# Mutational analysis of a nanobody against an Xcc1710-like protein

The target is an Xcc1710-like domain-containing protein from Acidithiobacillus, or possibly one domain of it. The site spans its N-terminal loop, a short strand and a helix, and the binder is a 126-residue nanobody.

Target sequence: MKLHLQRDAHRNVIHAYGPQGIVIHGENYGQGLLVGAEWLHSPWGPEHADALEFSHFDEVVTRRPDIVLLGTGKHLHFPLELLRALRAAGLAVEVMDTSAACRTYNILLAEDRMVIAALLPPLA

Starting nanobody: QVQLQESGGGLVAAGGSLRLSCAASGNNFIIVAMGWYRQAPGKERELVASITYFGRINYADSVKGRFTISRDNAKNTVYLAMASLKPEDTAVYYCAARVYVITPGETPILELKYYWGQGTQVTVSS

A model of the two together, with the target as the first chain:
């Protein structure tokens, strides 16, 4: 493996994240977002982490990623019962605030991991 | 900016050992991967070993079983423990890093960049 990896320019790399949303391919996503290397769905999810439900993750379950990053907004929020259900459905889920999830998503994408980020807005 | 500082090279007899270190310094960055390349006179630079942020390791076939790469994430430092050294291992060893640089501010910006050290000589005598 070379340290300098050329990846397709079409991959959904997060360029920026802030009060107005998450920037990918020059487009700003101000609402919740599901993103993987080659696909993206927005709007996604509720306004706040305490309203997350299993049904918000139906597409994630179908895609069977190596890892799911759950970005819970401005602050870390641990929806314990939801996490138990997601893990019982076979998902490897890591929970963090949305800003951390954006950075971690980019790192995992750069390691060629099949990652899906489920991101509430950075200020949510 | 990120700077890579290498240390630990030198002259060693065949069968001996050396330990290389490479420390990354700077502000607002996350190392995605670090590793070691080497270049012998008249040859192309080749990957020796690499380790990613989450611990995935890769070695060149020529060094498997003799070299060990490790990383201290808290110090942003990578190490190459070289054992059972052979004259064929004589080369300049370069540290390299794949890094996300974070431009701080109200809307942080992530950019993937690549950095090289200046190299350290390893010479294995017969």
């Amino acid at each position: 493996m070379k340290l300098h990896l050329q990846r397709d320019a079409h991959r959904n790399v997060i360029h920026a994240y802030g009060p107005q949303g998450i920037v990918i391919h020059g487009e700003n996503y101000g609402q919740g977002l599901l993103v993987g290397a080659e696909w993206l769905h927005s709007p996604w999810g509720p306004e706040h982490a305490d309203a997350l439900e299993f049904s918000h993750f139906d597409e994630v379950v179908t895609r069977r990623p190596d890892i799911v990053l759950l970005g819970t907004g401005k602050h870390l929020h641990f929806p314990l019962e939801l996490l138990r259900a997601l893990r019982a459905a076979g998902l490897a889920v890591e929970v963090m605030d949305t800003s951390a999830a954006c950075r971690t998503y980019n790192i995992l994408l750069a390691e060629d991991r099949m990652v899906i980020a489920a991101l509430l807005p950075p200020l949510a | 900016q990120v700077q890579l500082q290498e240390s630990g090279g030198g002259l060693v007899a065949a069968g001996g050992s050396l330990r290389l270190s490479c420390a990354a310094s700077g502000n607002n960055f996350i190392i995605v991967a670090m590793g070691w390349y080497r270049q012998a006179p008249g040859k192309e630079r080749e990957l020796v070993a690499s380790i990613t942020y989450f611990g995935r390791i890769n070695y060149a076939d020529s060094v498997k079983g003799r070299f060990t790469i490790s990383r201290d994430n808290a110090k942003n430092t990578v190490y190459l423990a070289m054992a059972s050294l052979k004259p064929e291992d004589t080369a300049v060893y370069y540290c390299a890093a794949r890094v996300y640089v974070i431009t701080p501010g109200e809307t942080p910006i992530l950019e993937l960049k690549y950095y090289w050290g200046q190299g350290t000589q390893v010479t294995v005598s017969s």

All structures and binding effects described here are computed, not measured. Each round mutates the template, meaning the best design so far, and is judged against it.

## Round 1: Y100D

The predicted binding outlook for Y100D is strongly negative. In the binder's CDR3, Tyr100 rests against Asn106 of the target helix, whereas aspartate only grazes that residue and Arg103. The pose shifts: binder Arg56 gains a salt bridge with target Asp112, but CDR3 loses its backbone hydrogen bond with target Tyr17 and its contacts with Gly18 and Pro19. The aromatic ring may help hold the loop in position, and Tyr100 stays.

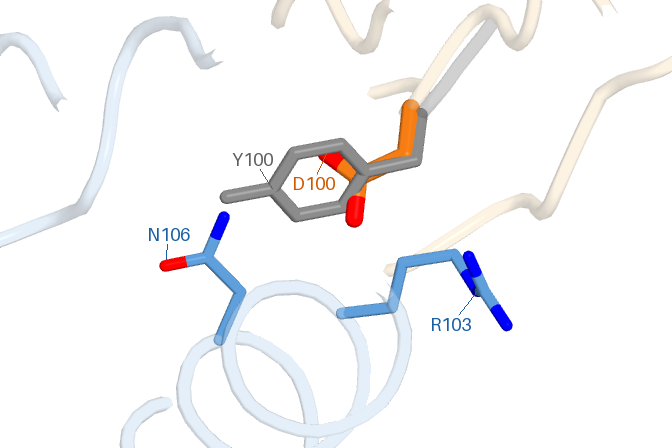
Y100D near target Arg103 and Asn106, with the old binder overlaid on the new pose, the old side chain gray, the new one orange and target residues blue. In every panel, a dashed line is a polar contact in that particular model; some don't hold up in repeat predictions, and the text doesn't count them.

## Round 2: L110V

Computed affinity following L110V turns out much lower. Leu110 of CDR3 forms a backbone hydrogen bond with target His15, while its side chain lies against Tyr17, Arg103 and Asn106, bridging strand and helix. The variant cannot be placed reliably on the target. Valine, shorter and branched close to the backbone, plausibly fails to span this gap, and the template is unchanged.

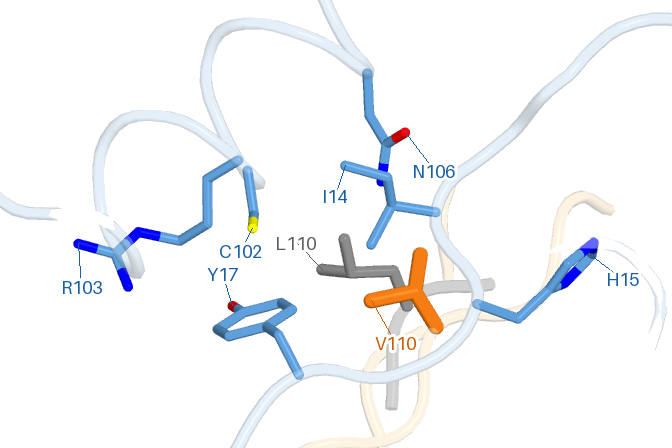
L110V among target Ile14, His15, Tyr17, Cys102, Arg103 and Asn106.

## Round 3: F54Y+T107L

In the modelled complex, F54Y+T107L is a strongly affinity-reducing change. Phe54 of CDR2 contacts target Ile107, Leu108 and Glu111, while Thr107 of CDR3 sits against target Tyr17 and Gly18. The pair adds a hydroxyl at the first site and hydrophobic bulk at the second. No dependable binding geometry emerges, and this round cannot separate the two effects. Neither mutation is kept.

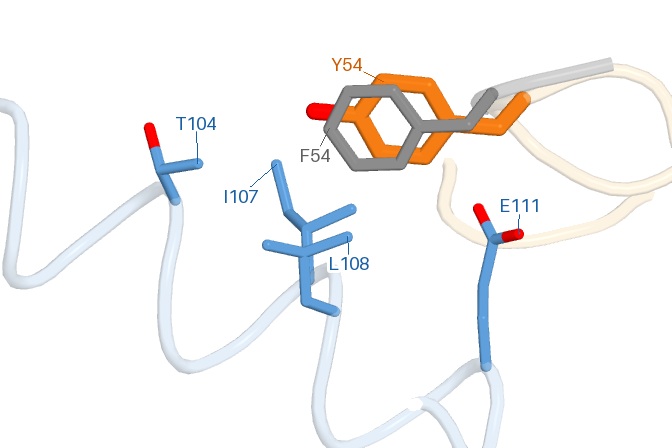
F54Y beside target Thr104, Ile107, Leu108 and Glu111.

## Round 4: P108D

For P108D, the predicted binding outlook is positive. Pro108 in CDR3 leans on target Tyr17 and pairs with its backbone. Aspartate preserves both interactions and adds a further hydrogen bond to Tyr17, which proline's side chain cannot supply and which may explain the gain. Elsewhere, binder Ile102 reaches target Arg103, while some CDR3 packing against target His15, Gly18 and Pro19 lapses. P108D enters the template.

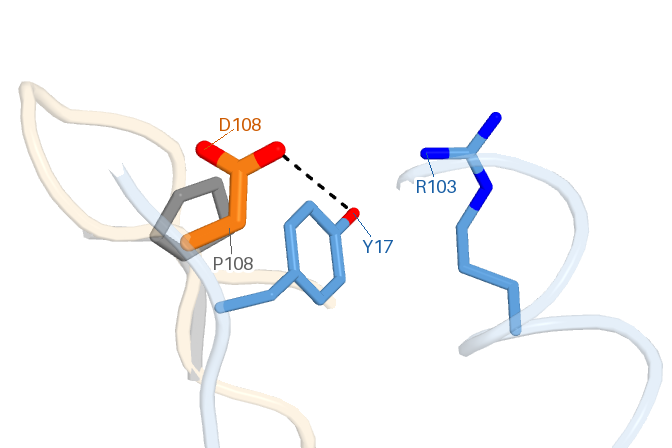
P108D with target Tyr17 and Arg103.

## Round 5: F54Y

Predicted affinity following F54Y alone is essentially unchanged. Like phenylalanine, tyrosine covers target Ile107, Leu108 and Glu111 and hydrogen-bonds to Glu111 through its backbone. The hydroxyl finds no new partner, and binder Ile102 loses touch with target Arg103. This tolerance suggests that T107L, alone or in combination, lies behind the round 3 loss, although the templates differ. Phe54 stays.

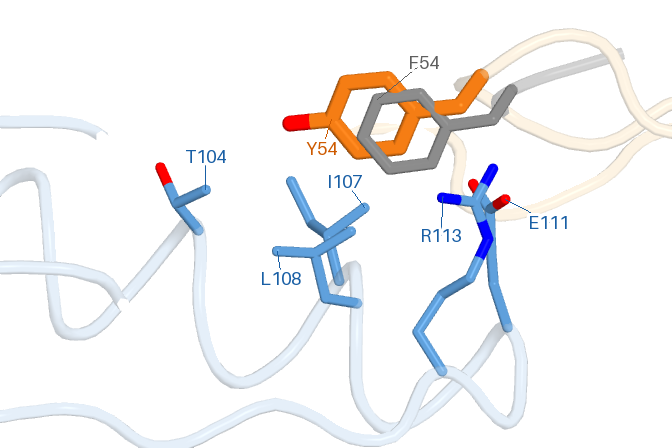
F54Y with target Thr104, Ile107, Leu108, Glu111 and Arg113.

## Round 6: R98V

R98V is computed to be an affinity-enhancing change. In the template, Arg98 of CDR3 hydrogen-bonds to the backbone of target Ala110. Valine instead nestles against Leu3 and Leu5 of the target's N-terminal loop, and binder Val32 and Ala33 join this cluster.

In exchange, binder Tyr37 loses its hydrogen bond to the Leu3 backbone, and binder Tyr114 leaves target Leu3 and His4. A compact nonpolar side chain appears to suit the two leucines better than a long, charged one. R98V is carried forward with P108D.

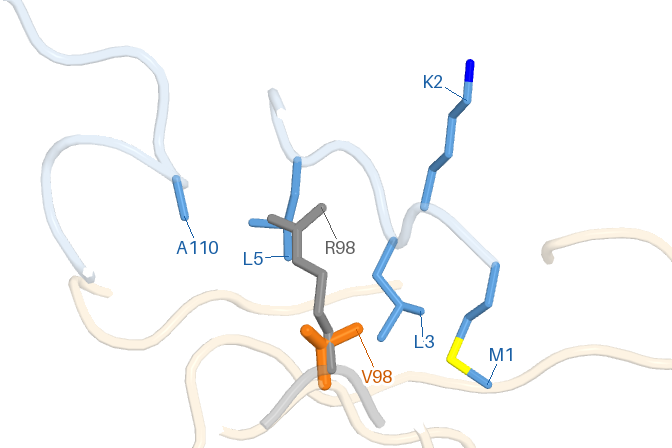
R98V with target Met1, Lys2, Leu3, Leu5 and Ala110.

## Round 7: L110M

The modelled binding outlook for L110M is neutral. Methionine keeps the backbone bond to target His15 and the contacts with Tyr17 and Arg103, and it reaches Asn106, which leucine no longer touches in this template. Binder Thr107 also meets target Ala16 and Tyr17, while binder Ala96 parts from target Leu3. Together with the valine result, this suggests that the position needs at least the reach of leucine. The template keeps Leu110.

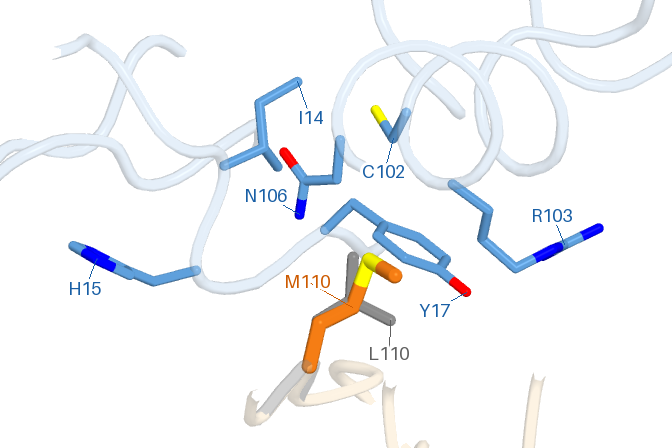
L110M among target Ile14, His15, Tyr17, Cys102, Arg103 and Asn106.

## Round 8: L112W

Expected affinity following L112W is far lower. Leu112 of CDR3 touches target Arg7, and tryptophan extends to Leu5 and Ala110 as well. Contacts around the target's N-terminus rearrange: binder Tyr37 trades Met1 for a hydrogen bond to the Leu3 backbone, binder Leu47 moves from His4 to Met1, and binder Ser50 loses Leu3. The large indole may disturb the fit of this loop, although the contacts do not clearly explain so large a drop. Leu112 stays.

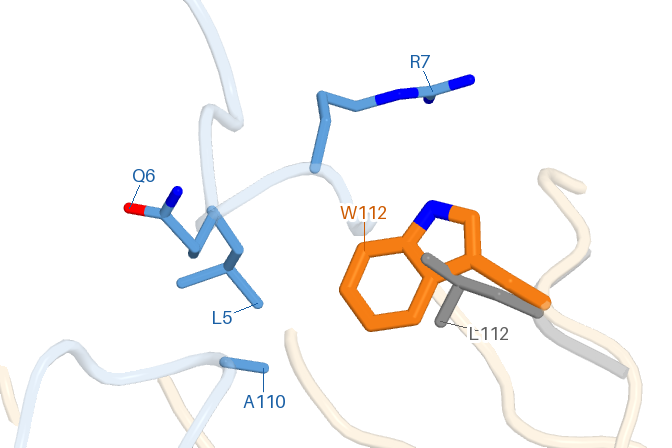
L112W beside target Leu5, Gln6, Arg7 and Ala110.

## Round 9: L110M+Y114D

In the predicted complex, L110M+Y114D is an affinity-enhancing change. Binder Met110 again adds contact with target Asn106. Tyr114 of CDR3 touches target Met1 and Arg7 and hydrogen-bonds to the latter; aspartate retains the Met1 contact and forms a salt bridge with Arg7.

Because L110M alone is neutral on the same template, the new charge pair is the likelier source of the gain, though cooperation between the mutations remains possible. Both enter the template.

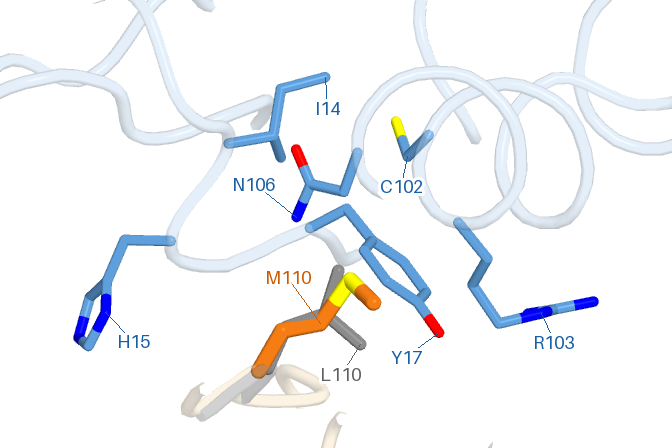
L110M with target Ile14, His15, Tyr17, Cys102, Arg103 and Asn106.

## Round 10: E106D+D108S

The computed binding outlook for E106D+D108S is neutral. The shorter acid at binder position 106 still touches target Pro19. Binder Ser108 keeps the backbone pairing and packing with target Tyr17 but lacks aspartate's additional hydrogen bond, and binder Met110 gains contacts with target Ile14 and Cys102. The additional bond thus seems dispensable here, so the benefit in round 4 may come partly from removing proline. The pair is not adopted.

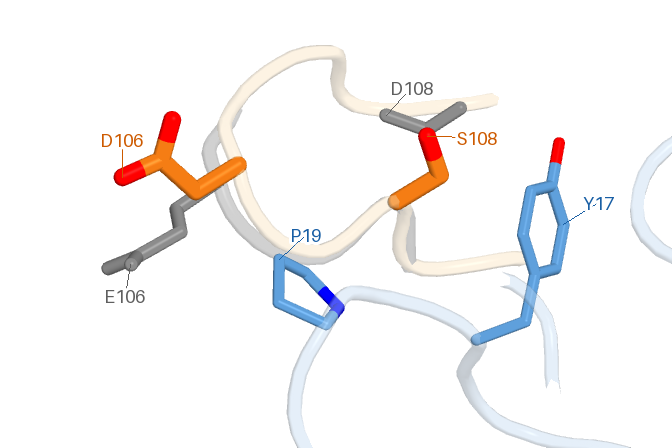
D108S and E106D with target Tyr17 and Pro19.

## Round 11: V98L

Modelled affinity following V98L turns out lower. Binder Val98 now contacts target Met1, Leu3 and Leu5, whereas the larger leucine retains only Leu5. Binder Leu47 also loses target Leu3, and binder Ser50 loses its hydrogen bond to target His4. Since valine outperforms both arginine and leucine, compact shape probably matters alongside hydrophobicity. Val98 remains.

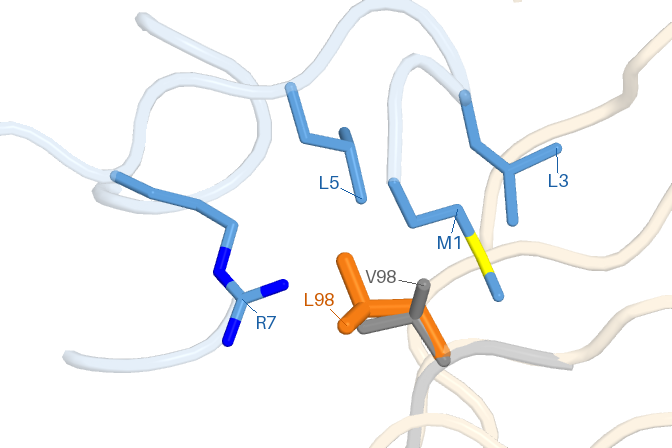
V98L with target Met1, Leu3, Leu5 and Arg7.

## Round 12: S50P

S50P is predicted to be an affinity-reducing change. Ser50 of CDR2 lies against target Leu3 and hydrogen-bonds to His4. Proline makes only marginal contact with Met1 and Leu3, and binder Leu47 also separates from His4. Proline cannot donate a hydrogen bond and restricts the backbone, either of which could account for the loss. Ser50 is retained.

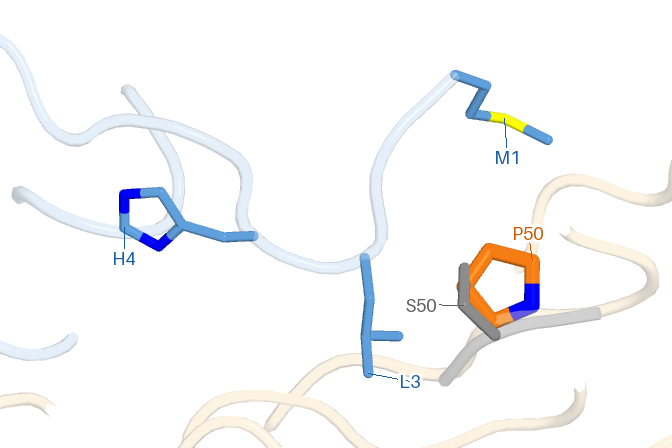
S50P beside target Met1, Leu3 and His4.

## Round 13: F54Y

On the current template, the predicted binding outlook for F54Y is neutral. Either ring rests on target Ile107, Leu108 and Glu111, with the binder's backbone bond to Glu111 intact. As in round 5, the shared aromatic ring seems to supply what this face of the helix needs. The template keeps Phe54.

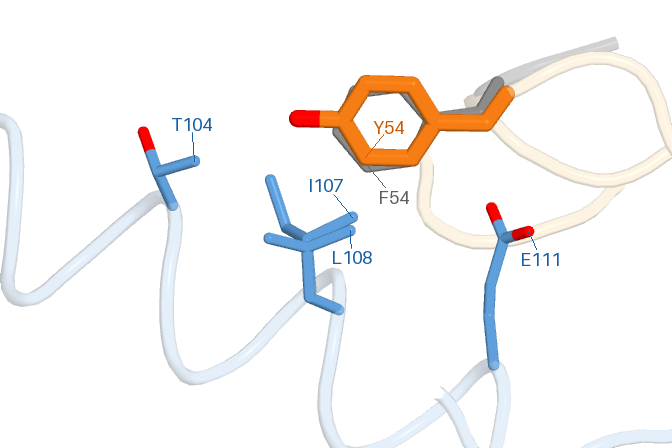
F54Y against target Thr104, Ile107, Leu108 and Glu111.

## Round 14: R56N

Computed affinity following R56N is about the same. Arg56 of CDR2 donates a hydrogen bond to the backbone of target His4, while the shorter, uncharged asparagine merely brushes target Glu111. The lost bond apparently contributes little, perhaps because fixing a flexible arginine in place offsets its benefit. The mutation is not carried forward.

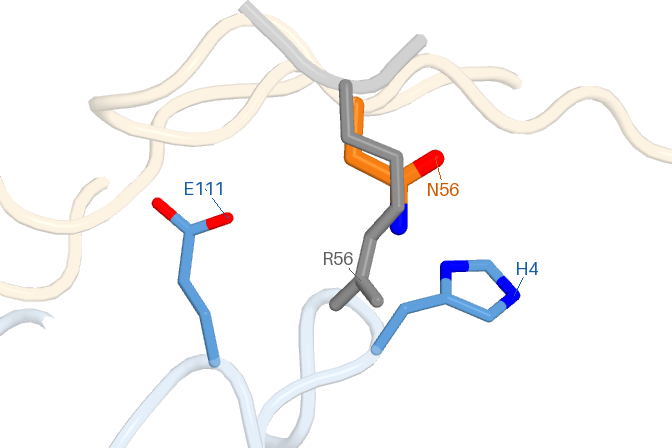
R56N with target His4 and Glu111.

## Round 15: D114S

In the modelled complex, D114S is an affinity-reducing change. Binder Asp114 touches target Met1 and pairs with Arg7, but serine has no persistent partner. Binder Val32 and Ala33 also lose target Leu5, and binder Leu47 loses target His4. Aspartate's advantage over both serine and tyrosine points to the value of its charge, and Asp114 stays.

Binder Met110 gains contacts with target Ile14 and Cys102, but these recur in neutral and unfavorable rounds alike and explain little.

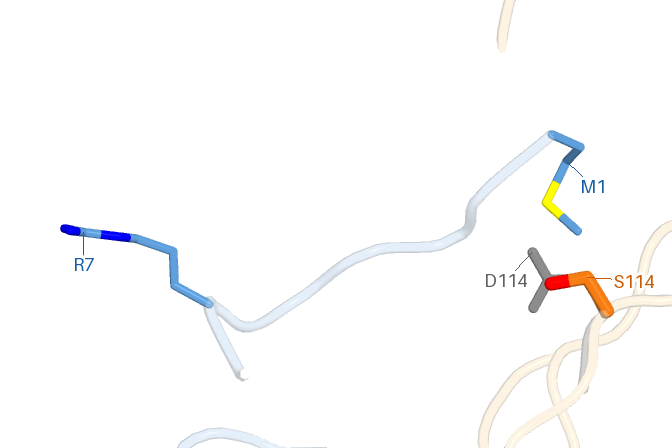
D114S with target Met1 and Arg7.

## Final design: R98V+P108D+L110M+Y114D

The best design is the template established in round 9. Its predicted binding is far better than that of the starting nanobody, and its interface is modelled with confidence.

Final nanobody: QVQLQESGGGLVAAGGSLRLSCAASGNNFIIVAMGWYRQAPGKERELVASITYFGRINYADSVKGRFTISRDNAKNTVYLAMASLKPEDTAVYYCAAVVYVITPGETDIMELKDYWGQGTQVTVSS

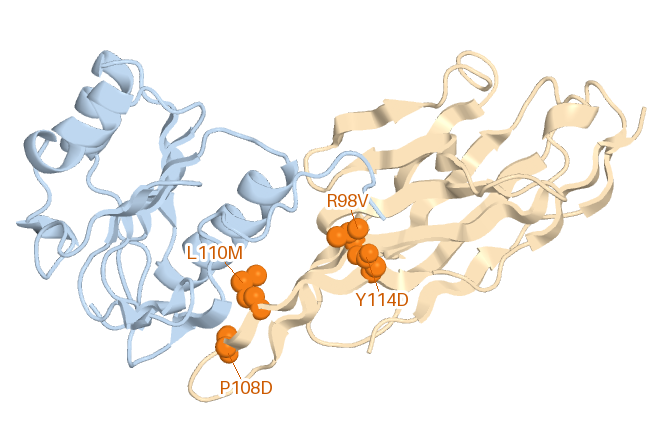
The whole final complex, with the target pale blue, the binder pale orange and side chains that differ from the start as orange spheres.

## What the target wants from a binder

At the target's N-terminal loop, the predictions favor a compact hydrophobic valine at binder position 98, against target Met1, Leu3 and Leu5. They also favor a small hydrogen-bonding serine at position 50 for target His4, and an aspartate at position 114 opposite target Arg7.

Along the strand, the favored designs pair the backbones of binder residues 108 and 110 with target Tyr17 and His15, respectively. Aspartate is preferred to proline at 108, and serine appears acceptable. Position 110 takes leucine or methionine, either long enough to reach the helix. On the helix itself, the models retain binder Tyr100 against target Asn106, phenylalanine or tyrosine at binder position 54 over target Ile107 and Leu108, and CDR2 hydrogen bonds to target Glu111.

In the binder, the predictions argue against aspartate at 100, valine at 110, proline at 50, serine at 114, leucine or arginine at 98, tryptophan at 112 and, less certainly, leucine at 107. Overall, they favor matching side-chain size and charge to each patch over simply adding bulk or contacts.